# Nanobody variants at a helix and loop surface of universal stress protein F

The starting design was a nanobody (VHH) modelled against universal stress protein F from Alphaproteobacteria, with its CDR2 lying along a target helix and its CDR1 and CDR3 reaching neighbouring loops. All structures and binding outcomes here are predictions, with no affinity measurements behind them.

Target sequence: MYKCVLLPLDLNESSTWEKALTAARDICQSSDGTLHVMTVLPDYGMTIVGQYFPEGAEGDALEAALAELKKITAAHVGTEVALEHIVVQGTIHDQILAAAERIDTDLIVMAARRPGFADFLLGDTAYKVVRRYSHSVMIVRA

Starting nanobody: DVQLQASGGGSVQAGGSLRLSCVASQNDVSFFGMGWYRQVPGSQRERVALIIFSQIKYAGSVEGRFTISRDNAKNSIYLQMNNLKPEDSAVYYCRAMDDHEYWGQGTQVTVSS

Backbone model:
């Protein structure tokens, strides 16, 4: 029984998350759990020459990401399931693991990118999460 | 590495129009955001227009006069600037964002009275 489900989404690749979102929604509905939908934006602190750029630029990206998450969940989850939205900055797998610890997650649901014909079956982010997370992970193939 | 090429700047009389273009050197890179900024000497760069995911934002001073558009197939963005005013004179920079942040070299826009 899963009461706190975490679903990270890659907002740049909409085709990668629809099945994962549906699976996480159905799990939360069946277990009367809360679905936490999250996305991770890059932290440009080291790659941005900060003294030359207005501080508001990062705030615009955070606001846009939150609005996009809410748009997606309104369209695909509606009011069937208790929902929370999380937007953070940093290294993707580290932020997923940090969020999971912070909210005491019992299941992480992740989309797997479709593998290439010659290459890996599991994306780099999903591999790092599965290796380090001590509770359940569900990998949903597109 | 990714290079951004901004073009379309020039001189125009007030009330005129210009169309800026920014093309990324690699068209198979997926950016979650692209946009335009401008700068006059002695000031900070300010946001003009920004597309992030499906969200579009404009500076209040250009809303209704400028239109940003994006061609994902060419990894390019455009800025249609109508009803130009002398205060729109600046160097215009394009920006693209993925795991890294990229800036173009800028294109000069000069609007005379």
């Amino acid at each position: 029984m899963y009461k706190c489900v975490l679903l990270p989404l890659d907002l740049n690749e909409s085709s990668t998350w629809e099945k994962a979102l549906t699976a996480a929604r159905d799990i939360c509905q069946s277990s009367d759990g809360t679905l936490h939908v999250m996305t991770v934006l890059p932290d440009y602190g080291m790659t941005i020459v900060g003294q030359y750029f207005p501080e508001g630029a990062e705030g615009d990206a955070l606001e846009a990401a939150l609005a996009e998450l809410k748009k997606i969940t309104a369209a695909h989850v509606g009011t069937e399931v208790a929902l929370e939205h999380i937007v953070v900055q940093g290294t993707i797998h580290d932020q997923i693991l940090a969020a999971a610890e912070r909210i005491d997650t019992d299941l992480i649901v992740m989309a797997a990118r479709r593998p290439g014909f010659a290459d890996f079956l599991l994306g780099d982010t999903a591999y790092k999460v599965v290796r380090r997370y001590s509770h359940s992970v569900m990998i949903v193939r597109a | 590495d990714v290079q951004l090429q901004a073009s379309g700047g020039g001189s125009v009389q007030a009330g005129g129009s210009l169309r800026l273009s920014c093309v990324a050197s690699q068209n198979d890179v997926s950016f979650f955001g692209m946009g335009w900024y401008r700068q006059v000497p002695g000031s900070q760069r300010e946001r003009v227009a920004l597309i992030i995911f499906s969200q579009i934002k404009y500076a209040g001073s250009v809303e209704g006069r400028f239109t940003i558009s994006r061609d994902n197939a060419k990894n390019s963005i455009y800025l249609q600037m109508n009803n130009l005013k002398p205060e729109d004179s600046a160097v215009y920079y394009c920006r693209a964002m993925d795991d890294h942040e990229y800036w173009g070299q800028g294109t000069q826009v000069t609007v005379s009275s």

Residues were numbered sequentially along each chain, not by an antibody scheme. In CDR2, Ile52 rested against target Ala61 and Ala64, and Phe53 lay among target Leu11, Leu41, Ala65 and Glu68. Binder Ser54 and Gln55 hydrogen-bonded to target Glu68, and the serine also reached target Lys71. Binder Arg47 and Lys57 formed salt bridges to target Asp60, with the lysine also pairing with target Glu63.

Around this centre, binder Ser30 and Phe32 met target Asn12, and binder Asp98 and Glu101 met target Tyr44. Framework residues Arg45 and Trp103 touched the target's own Phe53. Each mutant was built on the best design so far, called the working design, and compared with it.

## CDR2 and the base of CDR3

The Q55V swap in CDR2 lowered computed binding. Glutamine had lain across target Ala64 and Ala67 while hydrogen-bonding to target Glu68. The mutant could not be placed reliably, but valine is shorter and has no polar group to make that bond, which may explain the decline. Gln55 was kept.

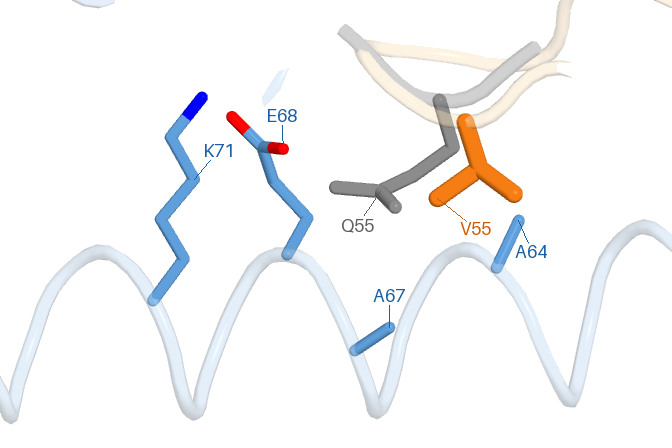
Q55V is shown near target Ala64, Ala67, Glu68 and Lys71, with the old side chain in gray, the new one in orange and target residues in blue. Only one of the repeated predictions is pictured each time, with dashes for its possible hydrogen bonds; the text follows the consensus of the predictions, so the two can differ.

With R95F, at the base of CDR3, the modelled interaction got stronger. Arginine had only grazed target Tyr44 and Ala57, whereas phenylalanine settled against target Pro54 and Ala57. Binder Trp103 shifted from target Phe53 to Pro54, and binder Phe32 lost contact with target Asn12. A nonpolar ring probably suited the proline and alanine better than a flexible, charged side chain. This mutant became the working design.

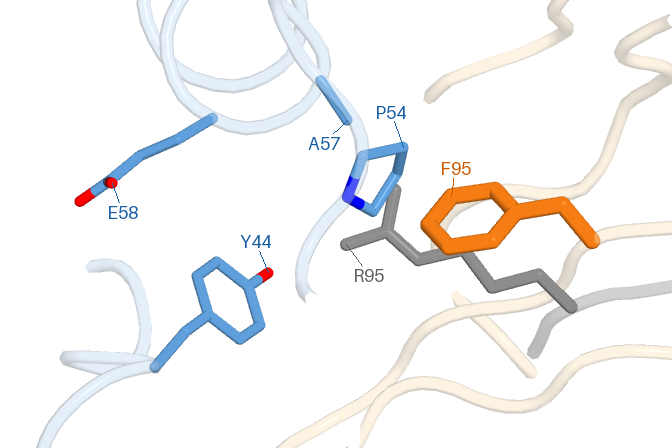
R95F is shown beside target Tyr44, Pro54, Ala57 and Glu58.

## CDR1 and the nonpolar side of CDR2

The double mutant F32Y and F53A ranked far lower and was set aside. Binder Phe32 had touched target Pro42, while binder Phe53 had spanned target Leu11, Leu41, Ala64, Ala65 and Glu68. No dependable pose emerged for the mutant. Cutting such a well-surrounded ring down to a methyl group was a plausible cause, although the added hydroxyl at position 32 could also have contributed.

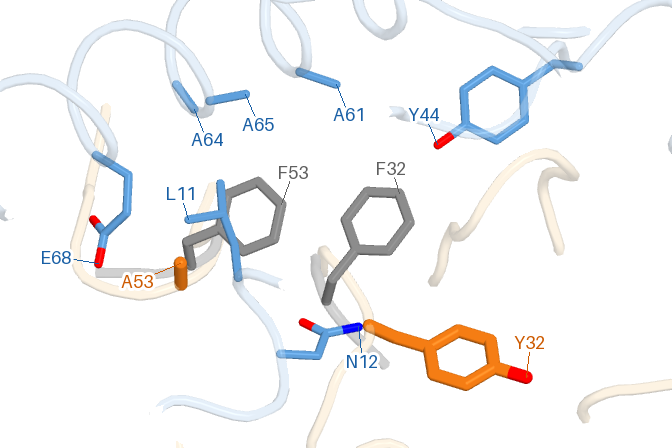
F53A and F32Y are laid onto the earlier design's pose, near target Leu11, Asn12, Tyr44, Ala65 and Glu68.

Together, S30H and F53Y were predicted to be helpful. Neither serine nor histidine at binder position 30 held a steady contact with the target. Tyr53 kept the ring's contacts with target Leu11, Ala65 and Glu68 but gave up those with Leu41 and Ala64. The contacts did not explain the gain, and neither swap could be credited alone. Both were carried forward.

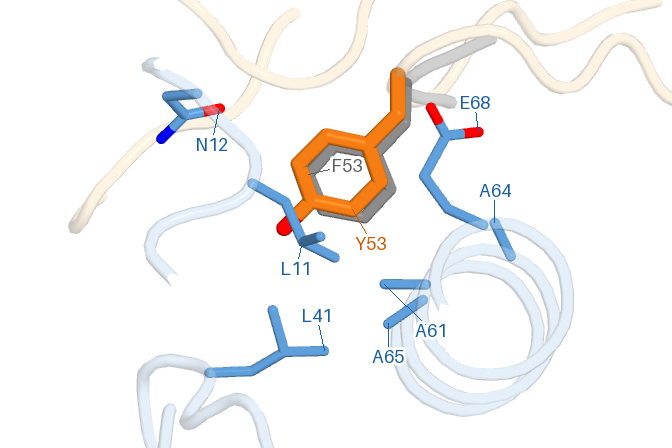
F53Y is shown among target Leu11, Leu41, Ala64, Ala65 and Glu68.

Computed binding fell sharply with I52L and Y53L. Binder Ile52 had sat against target Asp60, Ala61 and Ala64, and Tyr53 against target Leu11, Ala65 and Glu68. The mutant's position on the target was uncertain. Both replacements were hydrophobic, suggesting that shape mattered at one or both sites, since leucine branches differently from isoleucine and lacks a flat ring. Neither swap was retained.

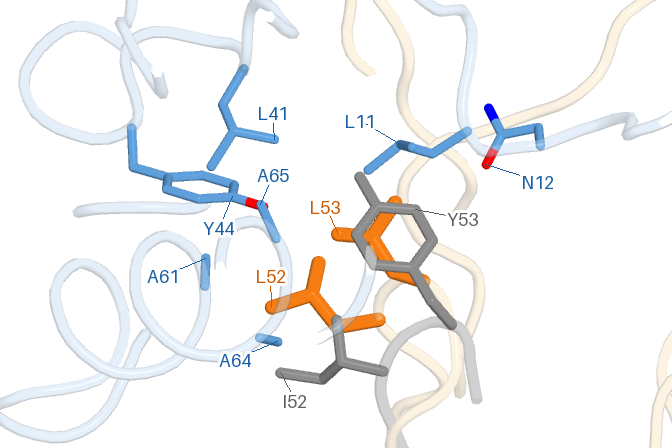
Y53L and I52L are shown with target Leu11, Leu41, Ala61, Ala64 and Ala65.

## The target helix and the loop around target Tyr44

Pairing Q55D with D99S made the modelled interaction much weaker, and the working design stood. Binder Gln55 had bonded to target Glu68, while Asp99 had only brushed target Pro42 and Tyr44. The mutant gave no trustworthy pose. An aspartate near target Glu68 could have replaced a hydrogen bond with charge repulsion, though its effect was not separated from that of D99S.

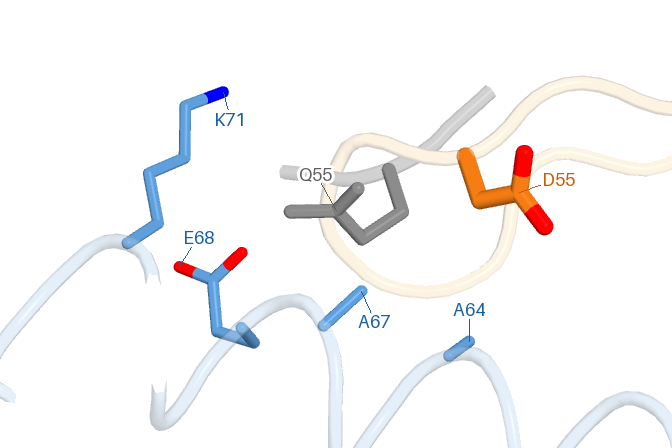
Q55D is shown near target Ala64, Ala67, Glu68 and Lys71.

The mutant carrying Y53F and D98G ranked higher. The restored phenylalanine regained target Leu41, and Gly98 preserved the hydrogen bond to target Tyr44, which used the binder's backbone and needed no side chain. Binder His30 gained a hydrogen bond to target Asn12, while Met97 lost contact with target Tyr44 and Trp103 lost a bond to the backbone of target Tyr52. Better nonpolar packing, a more flexible CDR3 or removal of a charge might each have helped. Both swaps entered the working design.

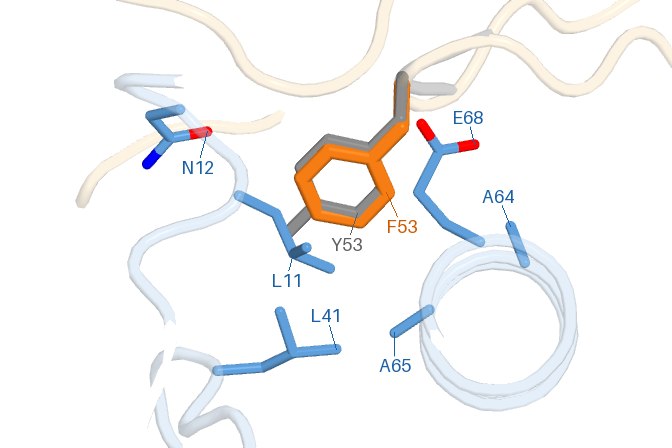
Y53F is shown among target Leu11, Asn12, Leu41, Ala65 and Glu68.

F32T, in CDR1, was predicted to be harmful. Phenylalanine had leaned on target Pro42 and Tyr44, but threonine made only glancing contact with target Asn12 and Tyr44. Binder Gly98 and Glu101 also lost their hold on target Tyr44, although Met97 and Trp103 recovered their earlier contacts. The large ring appeared to support the fit around this target loop, and it was kept.

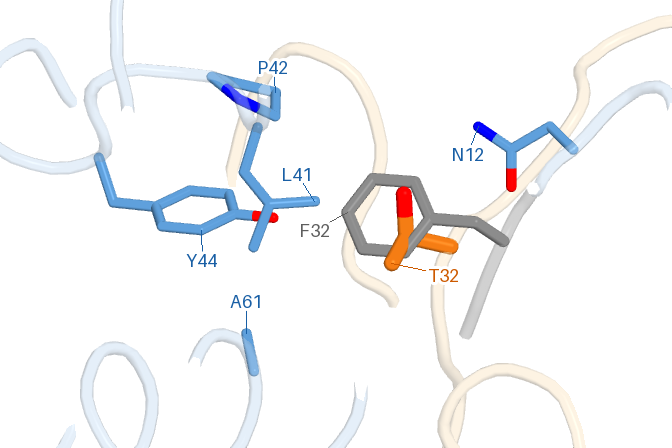
F32T is shown beside target Asn12, Leu41, Pro42 and Tyr44.

A large drop in computed binding followed F53M and H100I. Binder Phe53 had contacted target Leu11, Leu41, Ala65 and Glu68, whereas His100 had scarcely reached target Tyr44. The mutant could not be positioned with confidence. The earlier contacts made the exchange of a rigid ring for flexible methionine the likelier cause, without isolating it. The pair was discarded.

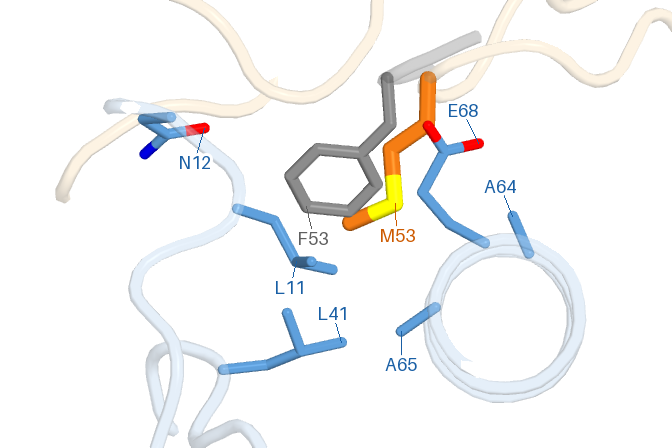
F53M is shown among target Leu11, Leu41, Ala64, Ala65 and Glu68.

## CDR2 around target Glu68

The combination of I52L and S54K ranked far below the working design and was not adopted. Leucine touched the same target residues as isoleucine, namely Asp60, Ala61 and Ala64, and binder Met97 gained contact with target Tyr44. Lys54, however, merely lay against target Glu68, where serine had made backbone and side-chain hydrogen bonds along with a bond to target Lys71. Losing this network and bringing a positive charge near Lys71 plausibly did harm, although a cost from leucine could not be excluded.

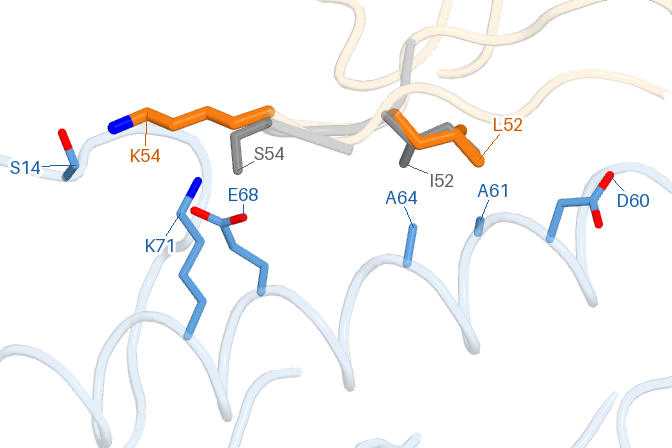
I52L and S54K are shown along target Asp60, Ala61, Ala64, Glu68 and Lys71.

On its own, Q55I weakened the modelled interaction. Isoleucine preserved the contacts with target Ala64 and Ala67 but made no hydrogen bond to target Glu68. Added contact between binder Lys57 and target Asp60 did not compensate. This suggested that covering the alanines was only part of glutamine's contribution, and Gln55 stayed.

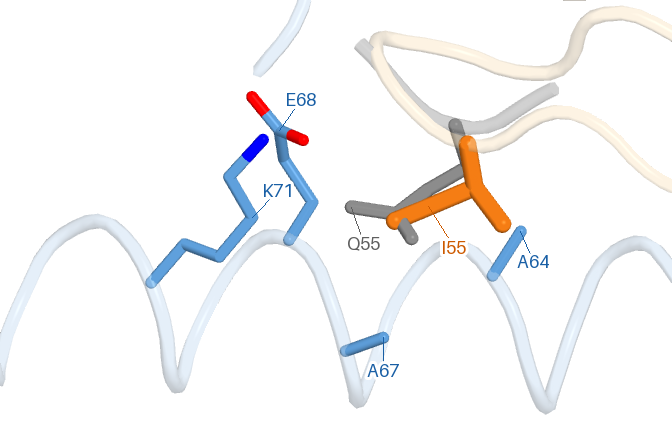
Q55I is shown near target Ala64, Ala67, Glu68 and Lys71.

The single swap F53R was predicted to be very harmful. Phenylalanine had occupied the patch formed by target Leu11, Leu41, Ala65 and Glu68, and no reliable pose was found with arginine. Although arginine can pair with glutamate, its charge was probably poorly accommodated beside the leucines. The working design kept its ring.

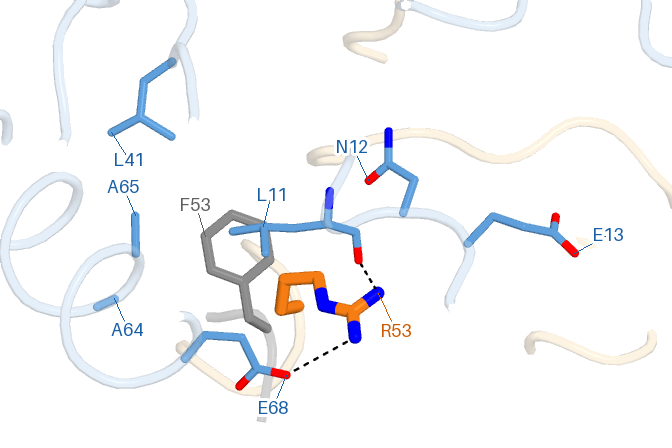
F53R is shown with target Leu11, Glu13, Leu41, Ala65 and Glu68.

## The flank at target Asp60 and the CDR3 rim

Computed binding went down steeply for L50F with F53Y, and neither was kept. Phe50 touched target Asp60 as leucine had, but the salt bridge from binder Lys57 to that aspartate disappeared. Tyr53 traded target Leu41 for Ala64, and binder Met97 gained target Tyr44. Because tyrosine had earlier been part of a favourable pair, the bulkier residue at position 50 or the changed background may have been responsible.

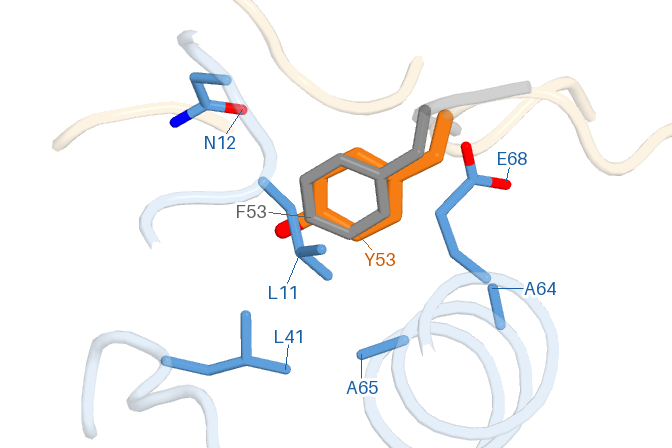
F53Y is shown beside target Leu11, Leu41, Ala64, Ala65 and Glu68.

The L50Y and E101L mutant ranked about level with the working design. Tyr50 stayed against target Asp60, and binder Lys57 again lost its salt bridge there. Leu101 kept glutamate's contact with target Tyr44 and extended to target Val49 and Phe53, while binder Arg45 and Trp103 picked up target Tyr52. Gains at this rim may have offset a loss at the helix, or both swaps may have been harmless. The working design was unchanged.

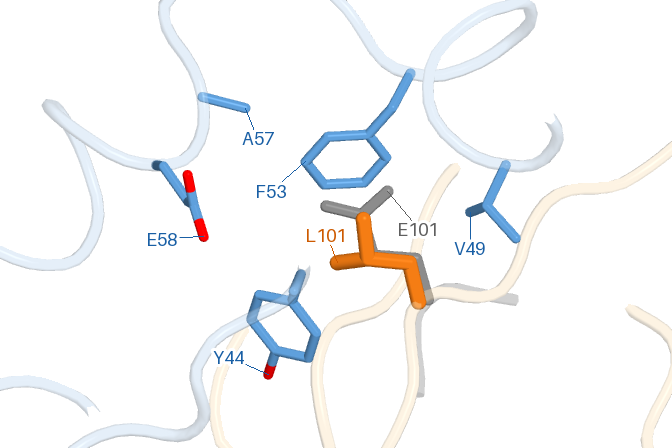
E101L is shown near target Tyr44, Val49, Phe53 and Ala57.

## The alanine-rich face of the target helix

Q55L ranked lower and was not retained. Leucine touched target Glu63 and Ala64 in place of Ala64 and Ala67, and it could not bond to target Glu68. Neighbouring binder Ser54 also lost its bond to target Lys71. As with valine and isoleucine, a nonpolar side chain seemed unable to replace the glutamine amide.

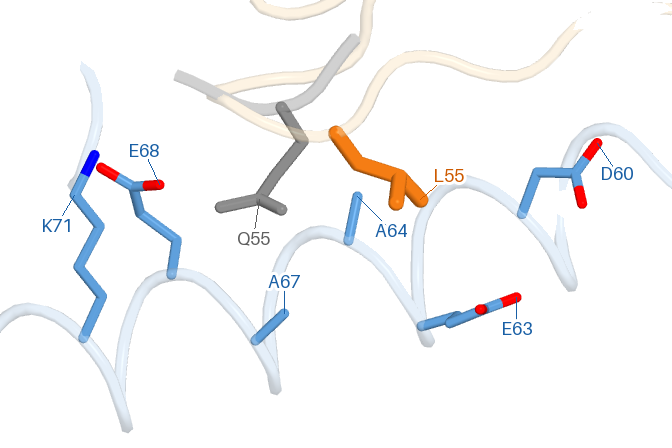
Q55L is shown along target Glu63, Ala64, Ala67, Glu68 and Lys71.

With I52E and M97E, the modelled interaction became far weaker. Binder Ile52 had covered target Asp60, Ala61 and Ala64, and Met97 had also touched target Ala61. The mutant had no well-defined placement. Acidic side chains were probably ill suited to a nonpolar patch edged by acidic residues, although their separate effects were unknown. Both swaps were dropped.

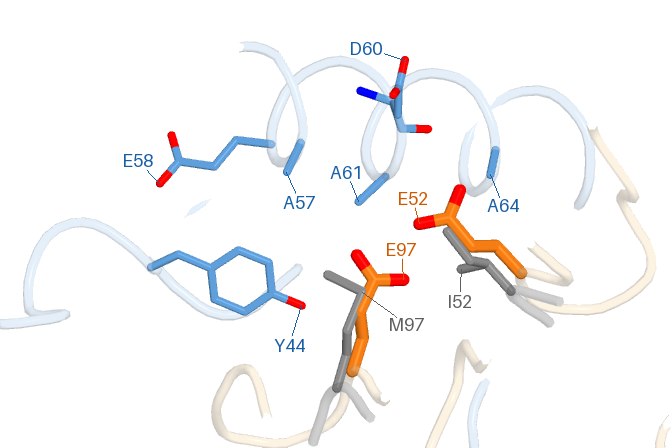
I52E and M97E are shown with target Tyr44, Glu58, Asp60, Ala61 and Ala64.

I52R sharply reduced computed binding and was rejected. Isoleucine had fitted against target Asp60, Ala61 and Ala64, whereas the arginine mutant could not be placed dependably. Any attraction to the aspartate was apparently outweighed by the cost of fitting a long, charged side chain against the alanines.

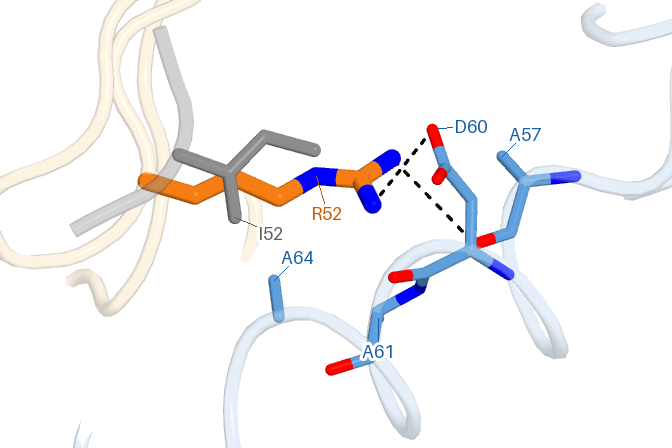
I52R is shown near target Ala57, Asp60, Ala61 and Ala64.

## The whole interface

The best design overall carried S30H, R95F and D98G, with phenylalanine restored at position 53. It ranked far higher than the start, and its interface was predicted with moderate confidence.

Final nanobody: DVQLQASGGGSVQAGGSLRLSCVASQNDVHFFGMGWYRQVPGSQRERVALIIFSQIKYAGSVEGRFTISRDNAKNSIYLQMNNLKPEDSAVYYCFAMGDHEYWGQGTQVTVSS

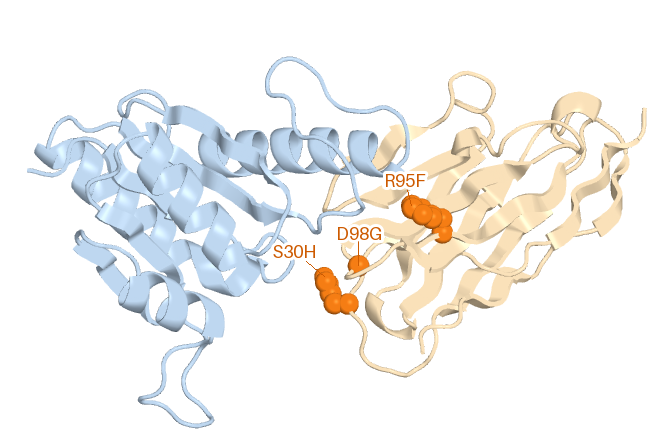
The final complex is shown with the target in pale blue, the binder in pale orange and the side chains that differ from the start as orange spheres.

The predictions favoured a binder centred on CDR2, with compact, nonpolar Ile52 against the target's helix alanines and an aromatic ring at position 53 beside target Leu11. Phenylalanine there also reached target Leu41, while tyrosine gave mixed results in paired swaps. Binder Ser54 and Gln55 supplied neutral hydrogen-bonding groups for target Glu68, and basic Arg47 and Lys57, neither of which was varied, complemented the acidic patch at target Asp60 and Glu63.

Outside CDR2, the predictions favoured phenylalanine at binder positions 32 and 95, each supported by a single swap. His30 and Gly98 were supported only as members of pairs. The changes to avoid were charge at position 52, loss of the ring at 32 or 53, and nonpolar replacements at 55. Paired swaps also argued for caution with leucine at 52, lysine at 54, acids at 55 or 97, and rings at 50, which coincided with loss of the salt bridge from binder Lys57 to target Asp60.